# Recognition of a DUF374 protein by a helical minibinder

The binder covered a surface made mostly of helices and loops, where exposed backbone and hydrophobic patches lay among charged side chains. This surface, which included the start of the chain, belonged to a DUF374 domain-containing protein from Candidatus Hydrogenedentes.

Target sequence: MKLPELDYSSPTPFTLKQRIALSIIPPALYGAFSLLFSSCRWHIAGRETVDRVIAEDGGCIVPFWHESMAFAAWIHRGCGGHTLTSYSFDGELAARIVSWFGMAAVRGSSSRGGGEGLRQLVRACELGVAFAGFTLDGPRGPRRVAKPGVAVLAARTGRRIIPLAFSAVPCRRLRSWDRFPVPYPFARIYARYGDPLDPPRNEHPDEIERVRLATEKALNLLHDQTDREADQTRNAADD

Starting minibinder, 66 residues: MTEEEIRERNLLYYKTYVAGRKNPLLRFYHFLYVQAMPFVYRSEKLRFLERFFARIIRRKFPKELE

Structure prediction before any mutation:
Amino acid sequence: MKLPELDYSSPTPFTLKQRIALSIIPPALYGAFSLLFSSCRWHIAGRETVDRVIAEDGGCIVPFWHESMAFAAWIHRGCGGHTLTSYSFDGELAARIVSWFGMAAVRGSSSRGGGEGLRQLVRACELGVAFAGFTLDGPRGPRRVAKPGVAVLAARTGRRIIPLAFSAVPCRRLRSWDRFPVPYPFARIYARYGDPLDPPRNEHPDEIERVRLATEKALNLLHDQTDREADQTRNAADD
Amino acid sequence: MTEEEIRERNLLYYKTYVAGRKNPLLRFYHFLYVQAMPFVYRSEKLRFLERFFARIIRRKFPKELE
């Protein structure tokens, strides 16, 4: 899981308050989400597509919206997958949370199109990490607007892109920028993997933009489908 | 450790995750392996735990990991 030449930690000197938070919040969130998600009923469609693509290609890229991070971490817990985060406090917090879920975050400074972090994630893929998870709208959004990083990663690795969407019913959405959904205990959660998208043929800006937009559209359509599944569940439960 | 050995180890991680969906004993060994990882990331001395769990899993579940 941890690879010898990759950067899994931040050199940033965190304050005492930050260090305490980094020690307490990740296991607390892991415990809280584990209890909550264990109570929920999960309906996962398209898992065989991911397993097949990994068997055929040696790996895949799975983008999802930032709002779906906790759902994605839960269903992929223990897979040894990799993601990317920054050296900031928020990046270190995210990295420690995903490590409790049995995944890893390589680190880099901020650029999506060619930064050190993306290069390290490409290297992780080259070293045989089968699953690369990616928040398509980035760490700060705007919500549901795709960044080009997924397309660049796909171009450099040759890996196919498999979008992943989640909808939960009932849930409460927080007032955060990503409108983070918190399912109620015993909620139903609908997860769906989409059809694989081919990587860009090259890194020309037009080709990167074509795949970025295709991925954004595919993920939005997939999310509409999981929303309809959730709505049908609510309607069926009503008299 | 060669790049090919690293790739084989990473493939083992994913295969174990997949096979653990259907085999409770394998899922338990996988859970132990996963719970060690936060500590392995912090210490070079603890990397042997990764190799140890990988060796046990391969020995006990060869058919599930084909």
């Amino acid at each position: 899981m941890k690879l010898p030449e990759l950067d899994y930690s931040s050199p940033t000197p965190f304050t005492l308050k930050q260090r305490i938070a980094l020690s307490i919040i990740p296991p607390a969130l892991y415990g809280a989400f584990s209890l909550l998600f264990s109570s929920c009923r999960w309906h996962i469609a398209g898992r065989e597509t991911v397993d097949r693509v990994i068997a055929e290609d040696g790996g895949c890229i799975v983008p999802f919206w930032h709002e779906s991070m906790a759902f994605a971490a839960w269903i992929h817990r223990g897979c040894g997958g990799h993601t990317l985060t920054s050296y900031s406090f928020d990046g270190e917090l995210a990295a420690r949370i995903v490590s409790w879920f049995g995944m890893a975050a390589v680190r880099g400074s901020s650029s999506r199109g060619g930064g050190e972090g993306l290069r390290q994630l490409v290297r992780a893929c080259e070293l045989g990490v089968a699953f690369a998870g990616f928040t398509l709208d980035g760490p700060r959004g705007p919500r549901r607007v795709a960044k080009p990083g997924v397309a660049v990663l796909a171009a450099r690795t040759g890996r196919r892109i498999i979008p992943l969407a989640f909808s939960a019913v009932p849930c409460r959405r927080l007032r955060s920028w990503d409108r983070f959904p918190v399912p109620y205990p015993f909620a139903r959660i609908y997860a769906r993997y989409g059809d694989p998208l081919d990587p860009p043929r090259n890194e020309h800006p037009d080709e990167i933009e074509r795949v970025r937009l295709a991925t954004e559209k595919a993920l939005n359509l997939l999310h509409d489908q999981t929303d309809r599944e959730a709505d049908q569940t609510r309607n069926a439960a009503d008299d | 450790m060669t790049e090919e050995e690293i790739r084989e180890r990473n493939l083992l991680y994913y295969k174990t995750y997949v096979a653990g969906r259907k085999n409770p004993l394998l899922r338990f060994y996988h859970f132990l392996y996963v719970q060690a990882m936060p500590f392995v990331y912090r210490s070079e001395k603890l990397r042997f735990l990764e190799r140890f769990f990988a060796r046990i899993i391969r020995r006990k579940f060869p058919k599930e990991l084909e």

All structures and binding outcomes here were computed predictions, not laboratory measurements.

Binder helix 1 reached from the target's R123 and L127 to its R47 and D51, while helix 2 crossed its G78 and W100. Each round mutated the parent, meaning the best design up to that point.

## Round 1: P38E+R42V

Here P38E+R42V was examined, and predicted binding was diminished. In helix 2, proline had rested against target W100, whereas glutamate only grazed target M1. Valine removed a positive charge near target R96 but found no lasting partner. Lost packing may have outweighed any relief from repulsion.

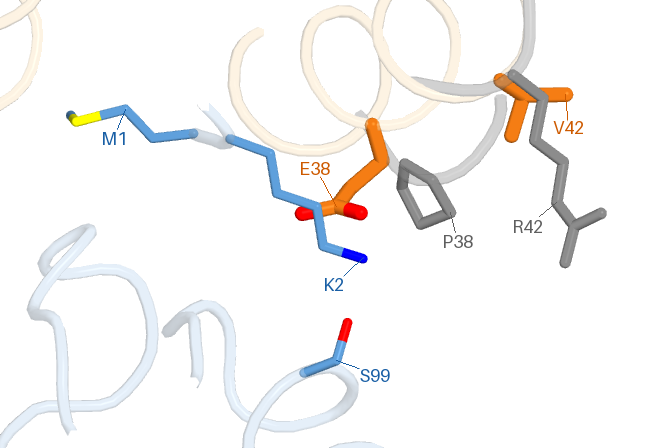
P38E+R42V, with the old binder laid onto the new pose: old side chains gray, new ones orange, and target M1, K2 and S99 blue. Here and below, any dashes link polar atoms that lie close in one sampled model; a bond that most other predictions lack is treated as absent in the text.

## Round 2: Y41L+R51D

Per the model, Y41L+R51D probably enhanced recognition of the target. Leucine in helix 2 kept the tyrosine's contacts with target M1, K2, S99 and A104 and added Y8, although a backbone hydrogen bond to K2 disappeared. Position 51 in helix 3 engaged nothing on the target before or after. Leucine may have fitted better, but it was not tested alone. Both mutations were carried forward.

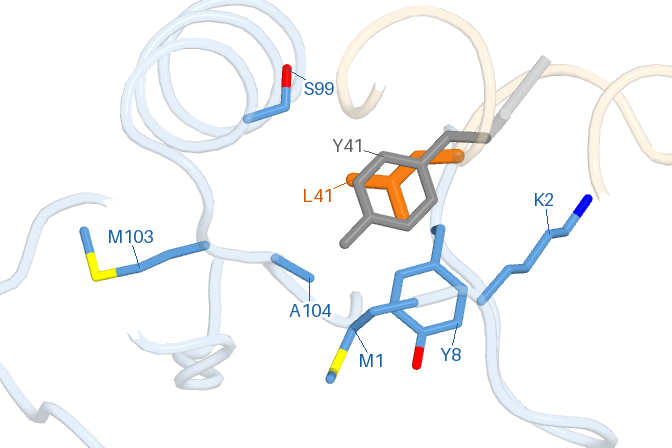
Y41L among target M1, K2, Y8, S99, M103 and A104.

## Round 3: N10V

Binding computed for N10V was far weaker. This helix 1 asparagine had hydrogen-bonded to the backbone of target L127 and lain against G128 and V129. Valine's side chain cannot make that bond, which may explain why the variant could not be placed reliably on the target.

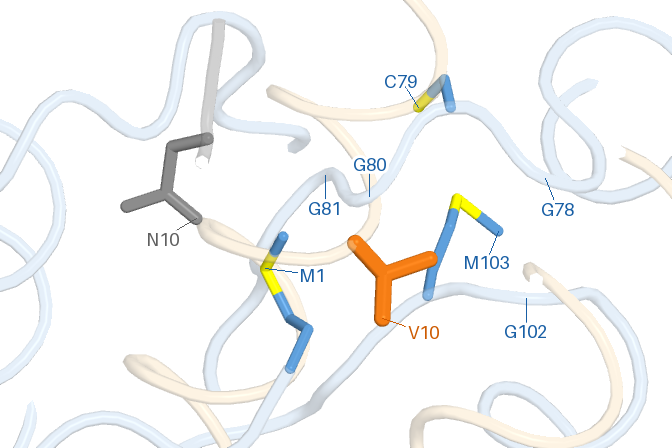
N10V laid onto the parent's pose, near target M1, G78, C79, G80 and M103.

## Round 4: Y33F+E50M

When Y33F+E50M was examined, predicted binding fell. The helix 3 glutamate had touched target M1 and hydrogen-bonded to its backbone, and methionine did neither. Neither ring at binder position 33 held a contact, so the lost bond was a plausible but unisolated cause.

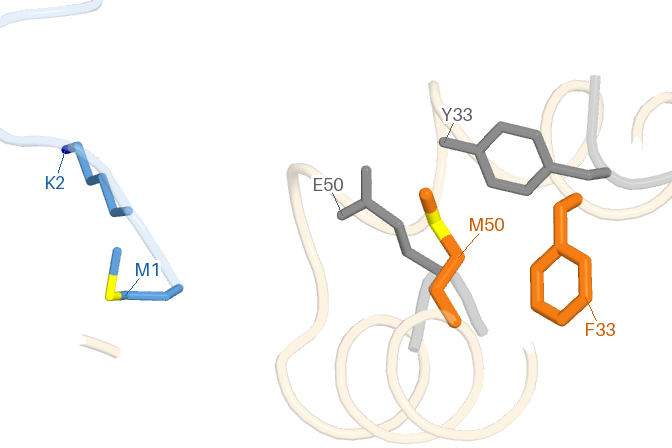
Y33F+E50M with target M1 and K2.

## Round 5: P38L

According to the model, P38L probably impaired recognition. Leucine met target S99 and W100 just as proline had, but binder F39 lost W100 and binder Q35 lost its hydrogen bond to target Y30. The larger side chain apparently unsettled its neighbours.

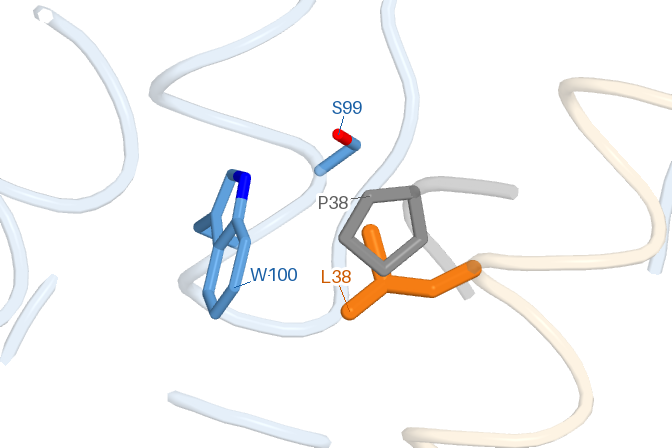
P38L beside target S99 and W100.

## Round 6: L11A

Tighter binding was computed for L11A. The helix 1 leucine had only brushed target G128, and alanine made no persistent contact. Some neighbouring packing also disappeared, so the contacts did not explain the gain. The mutation joined the parent.

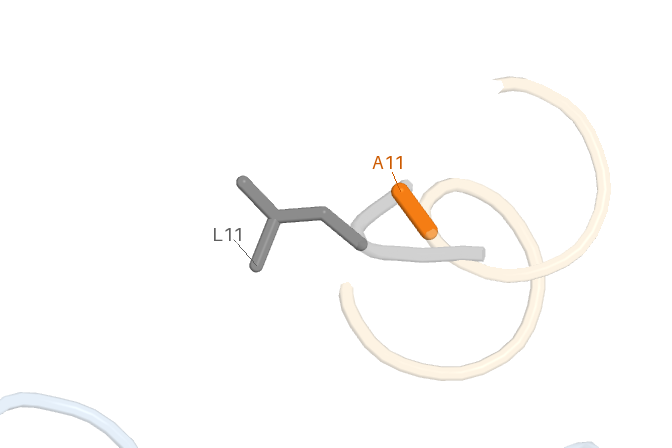
L11A, with no target residue near enough to draw.

## Round 7: Q35Y+R42Q

Here Q35Y+R42Q was examined, and predicted binding was greatly diminished. Where Q35 in helix 2 had skimmed target Y30 and W100, tyrosine nestled against both, hydrogen-bonding to Y30 and the W100 backbone. Binder Q42 replaced a like-charge encounter with a hydrogen bond to target R96. Although binder H30 lost packing against target G78, these mostly attractive changes left the decline unexplained.

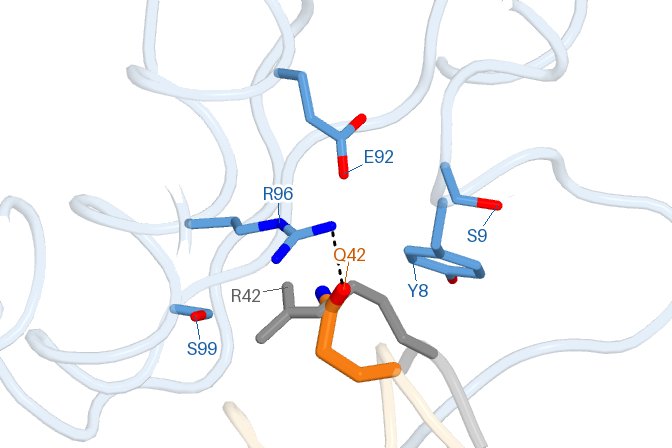
R42Q with target Y8, S9, E92, R96 and S99.

## Round 8: T16S+L46F

Per the model, T16S+L46F probably enhanced recognition. Neither position, in helices 1 and 3 respectively, engaged the target before or after. Elsewhere, binder I6 reached target L3, and binder V40 gained packing and a backbone-to-backbone hydrogen bond with target M1. The benefit was presumably indirect, and the pair was carried forward together.

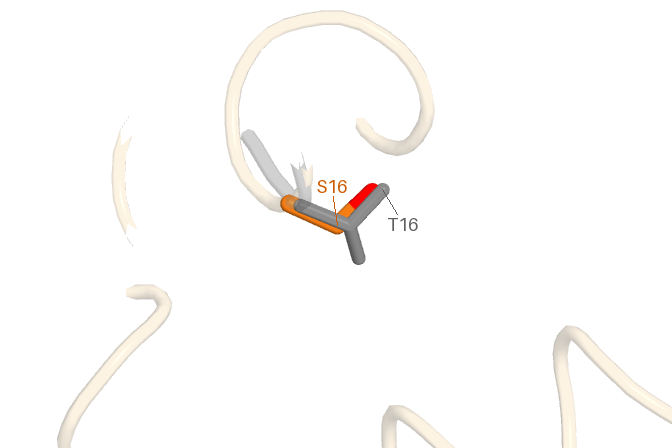
T16S, with no target residue within drawing range.

## Round 9: R21E+V34Q

Much weaker binding was computed for R21E+V34Q. The helix 1 arginine had formed a salt bridge with target D51, despite lying against the like-charged R47; glutamate held neither. In helix 2, valine's contact with target G78 gave way to glutamine's glancing approach to S99 and W100. The binder shifted, and its Y17 lost a hydrogen bond to the target I75 backbone. Either mutation could have contributed.

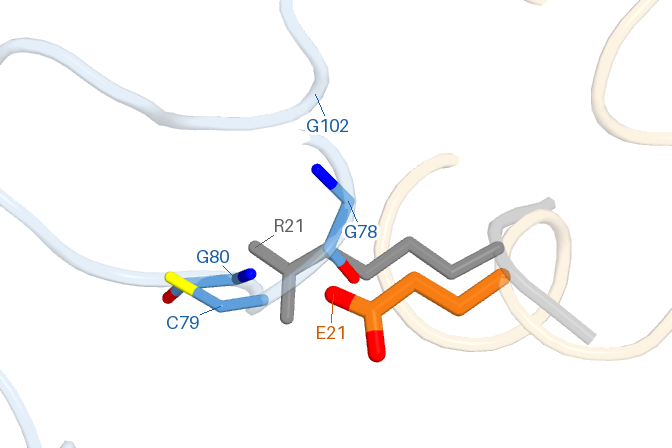
R21E, with the old binder laid onto the new pose, near target G78, C79, G80 and G102.

## Round 10: Y13V

On examination, Y13V left predicted binding essentially unaffected. The helix 1 tyrosine had leaned on target G80, while valine only skirted G78, C79 and G80. The ring seemed dispensable, but the parent was retained.

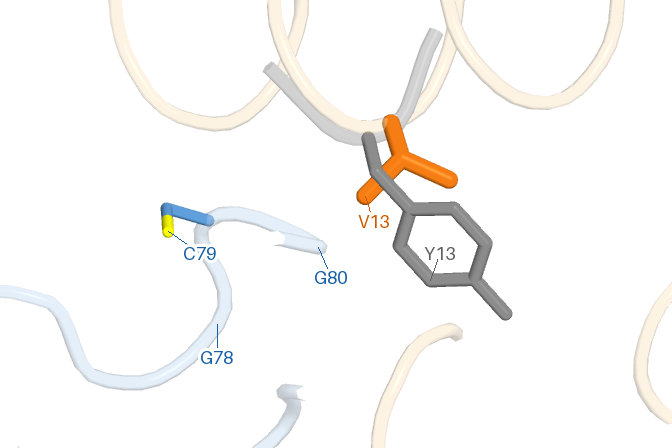
Y13V beside target G78, C79 and G80.

## Round 11: V40I

In the model, V40I probably impaired recognition. The helix 2 valine had held target M1, whereas isoleucine merely grazed K2. Binder positions 40 and 41 both lost their backbone hydrogen bonds to M1, suggesting that even a little added bulk disturbed the pairing.

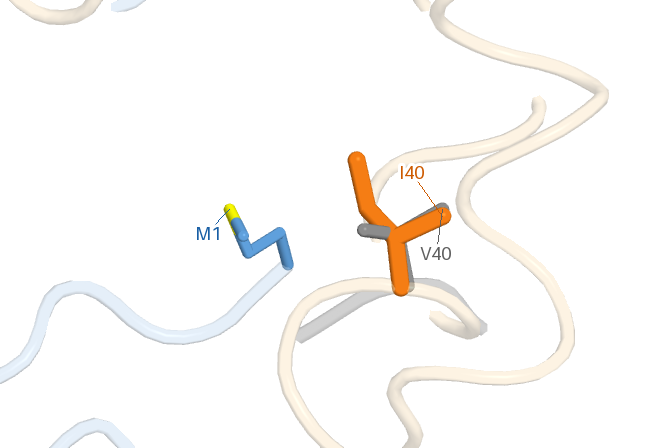
V40I beside target M1.

## Round 12: M37S

Computed binding was weaker for M37S. Methionine had extended from helix 2 to target G102 and M103, contacts that serine was probably too short to keep. Binder F39 also lost target W100, and binder V40 lost target M1.

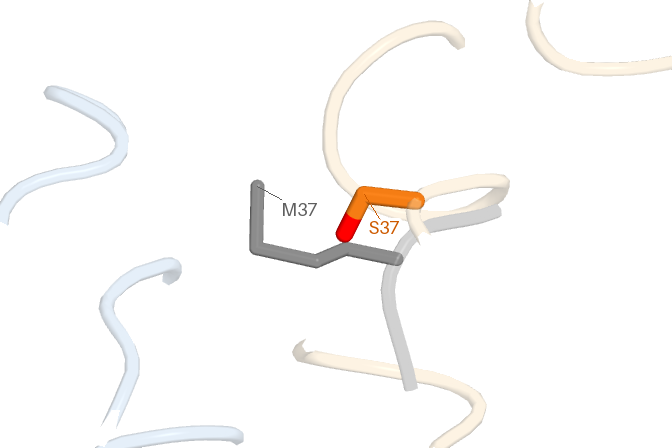
M37S, with the old binder laid onto the new pose and no target residue close enough to draw.

## Round 13: N10R+E44L

Here N10R+E44L was examined, and predicted binding dropped sharply. Arginine lay against target G128 and V129 but lacked the asparagine's bond to the L127 backbone. Leucine in helix 3 gave up the glutamate's contact with target M1, which binder V40 also released. The result echoed N10V, though either mutation might have been responsible.

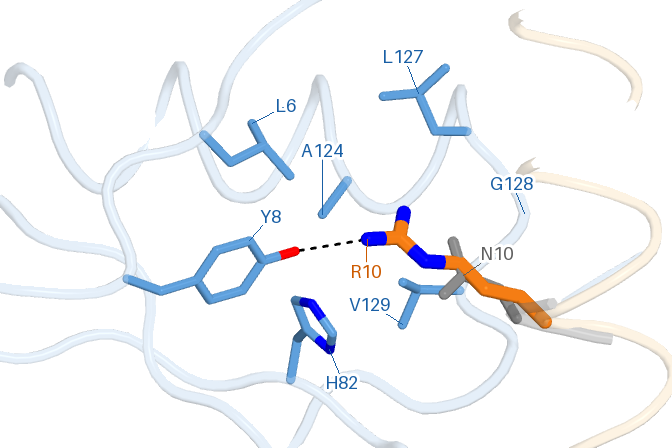
N10R with target residues including Y8, L127, G128 and V129.

## Round 14: V34D

Per the model, V34D probably impaired recognition. Valine had covered target G78, whereas aspartate met G102, which binder M37 no longer touched. A carboxylate is costly to strip of water and may have suited these glycine loops poorly.

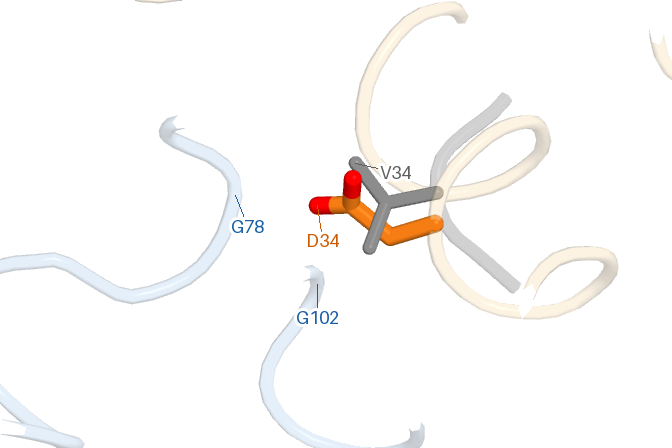
V34D with target G78 and G102.

## Round 15: P38V+R42I

Far weaker binding was computed for P38V+R42I. Proline's fit against target S99 and W100 dwindled to valine's faint contact with S99, and isoleucine lost the arginine's contact with target R96. Packing may again have mattered more than removing a like charge.

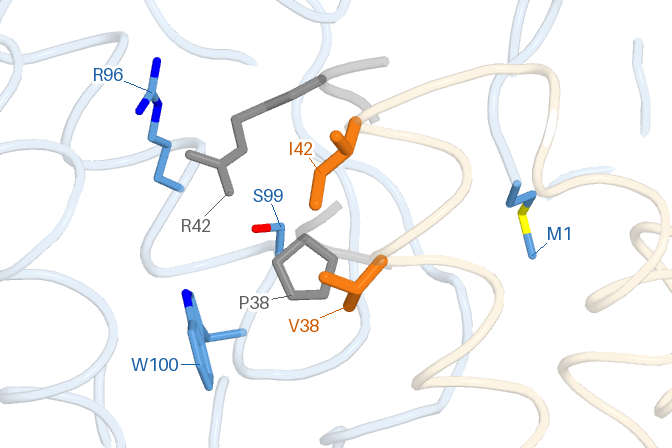
P38V+R42I with target M1, R96, S99 and W100.

## Round 16: V40D

When V40D was examined, predicted binding was diminished. Aspartate kept neither valine's packing nor its backbone bond with target M1, and binder L41 lost its bond too. Taken with V40I, this suggested that both size and nonpolar character mattered.

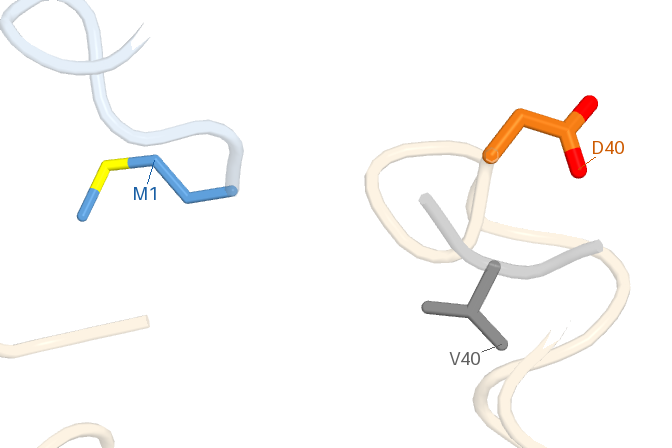
V40D beside target M1.

## Round 17: P38R+R42E

By the model's account, P38R+R42E probably impaired recognition. Arginine preserved proline's contacts with target S99 and W100, but binder F39 lost W100, as it had with P38L. Glutamate, although opposite in charge to target R96, did not keep the contact that binder R42 had made.

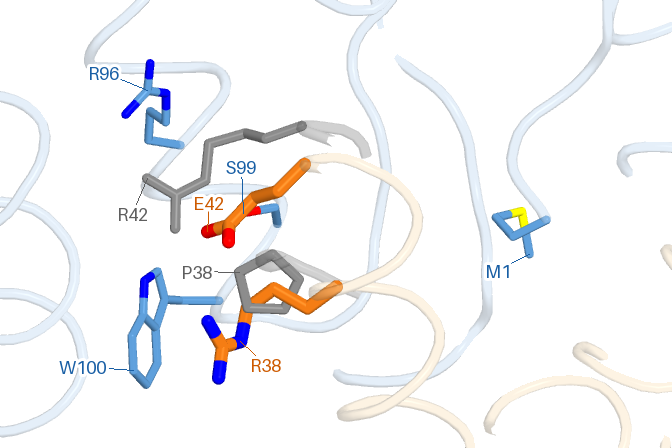
P38R+R42E with target M1, R96, S99 and W100.

## The resulting design: L11A+T16S+Y41L+L46F+R51D

The best design emerged in round 8. It was predicted to bind far better than the start, through a confidently modelled interface.

Final sequence: MTEEEIRERNALYYKSYVAGRKNPLLRFYHFLYVQAMPFVLRSEKFRFLEDFFARIIRRKFPKELE

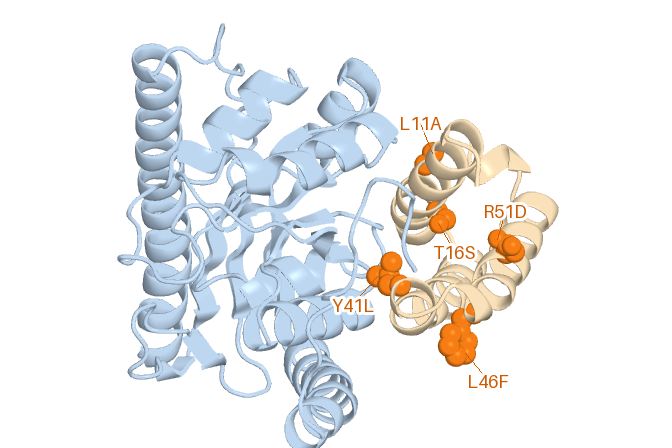
The whole final complex, with the target pale blue, the binder pale orange and side chains that differ from the start as orange spheres.

## What this target wanted from a binder

On helix 1, the predictions favored asparagine at position 10, bonded to the target L127 backbone. Arginine at 21, paired with target D51, also appeared valuable, though it was changed only alongside another residue. Binder E3, R7, Y14 and Y17 supplied further polar contacts but were never varied, while position 13 tolerated valine.

On helix 2, they favored nonpolar side chains of particular sizes: valine at 34 over target G78, methionine at 37 against target G102 and M103, and proline at 38 against target S99 and W100. Valine at 40 and leucine at 41 paired their backbones with target M1.

The predictions disfavored aspartate at binder positions 34 and 40, extra bulk at 38 and 40, and shortening 37 to serine. Every pair that replaced binder R42 also fared worse, despite its apparent repulsion from target R96. Apart from Y41L, the retained mutations lay at positions with little or no target contact, so the predictions favored preserving the central contacts while adjusting the residues around them.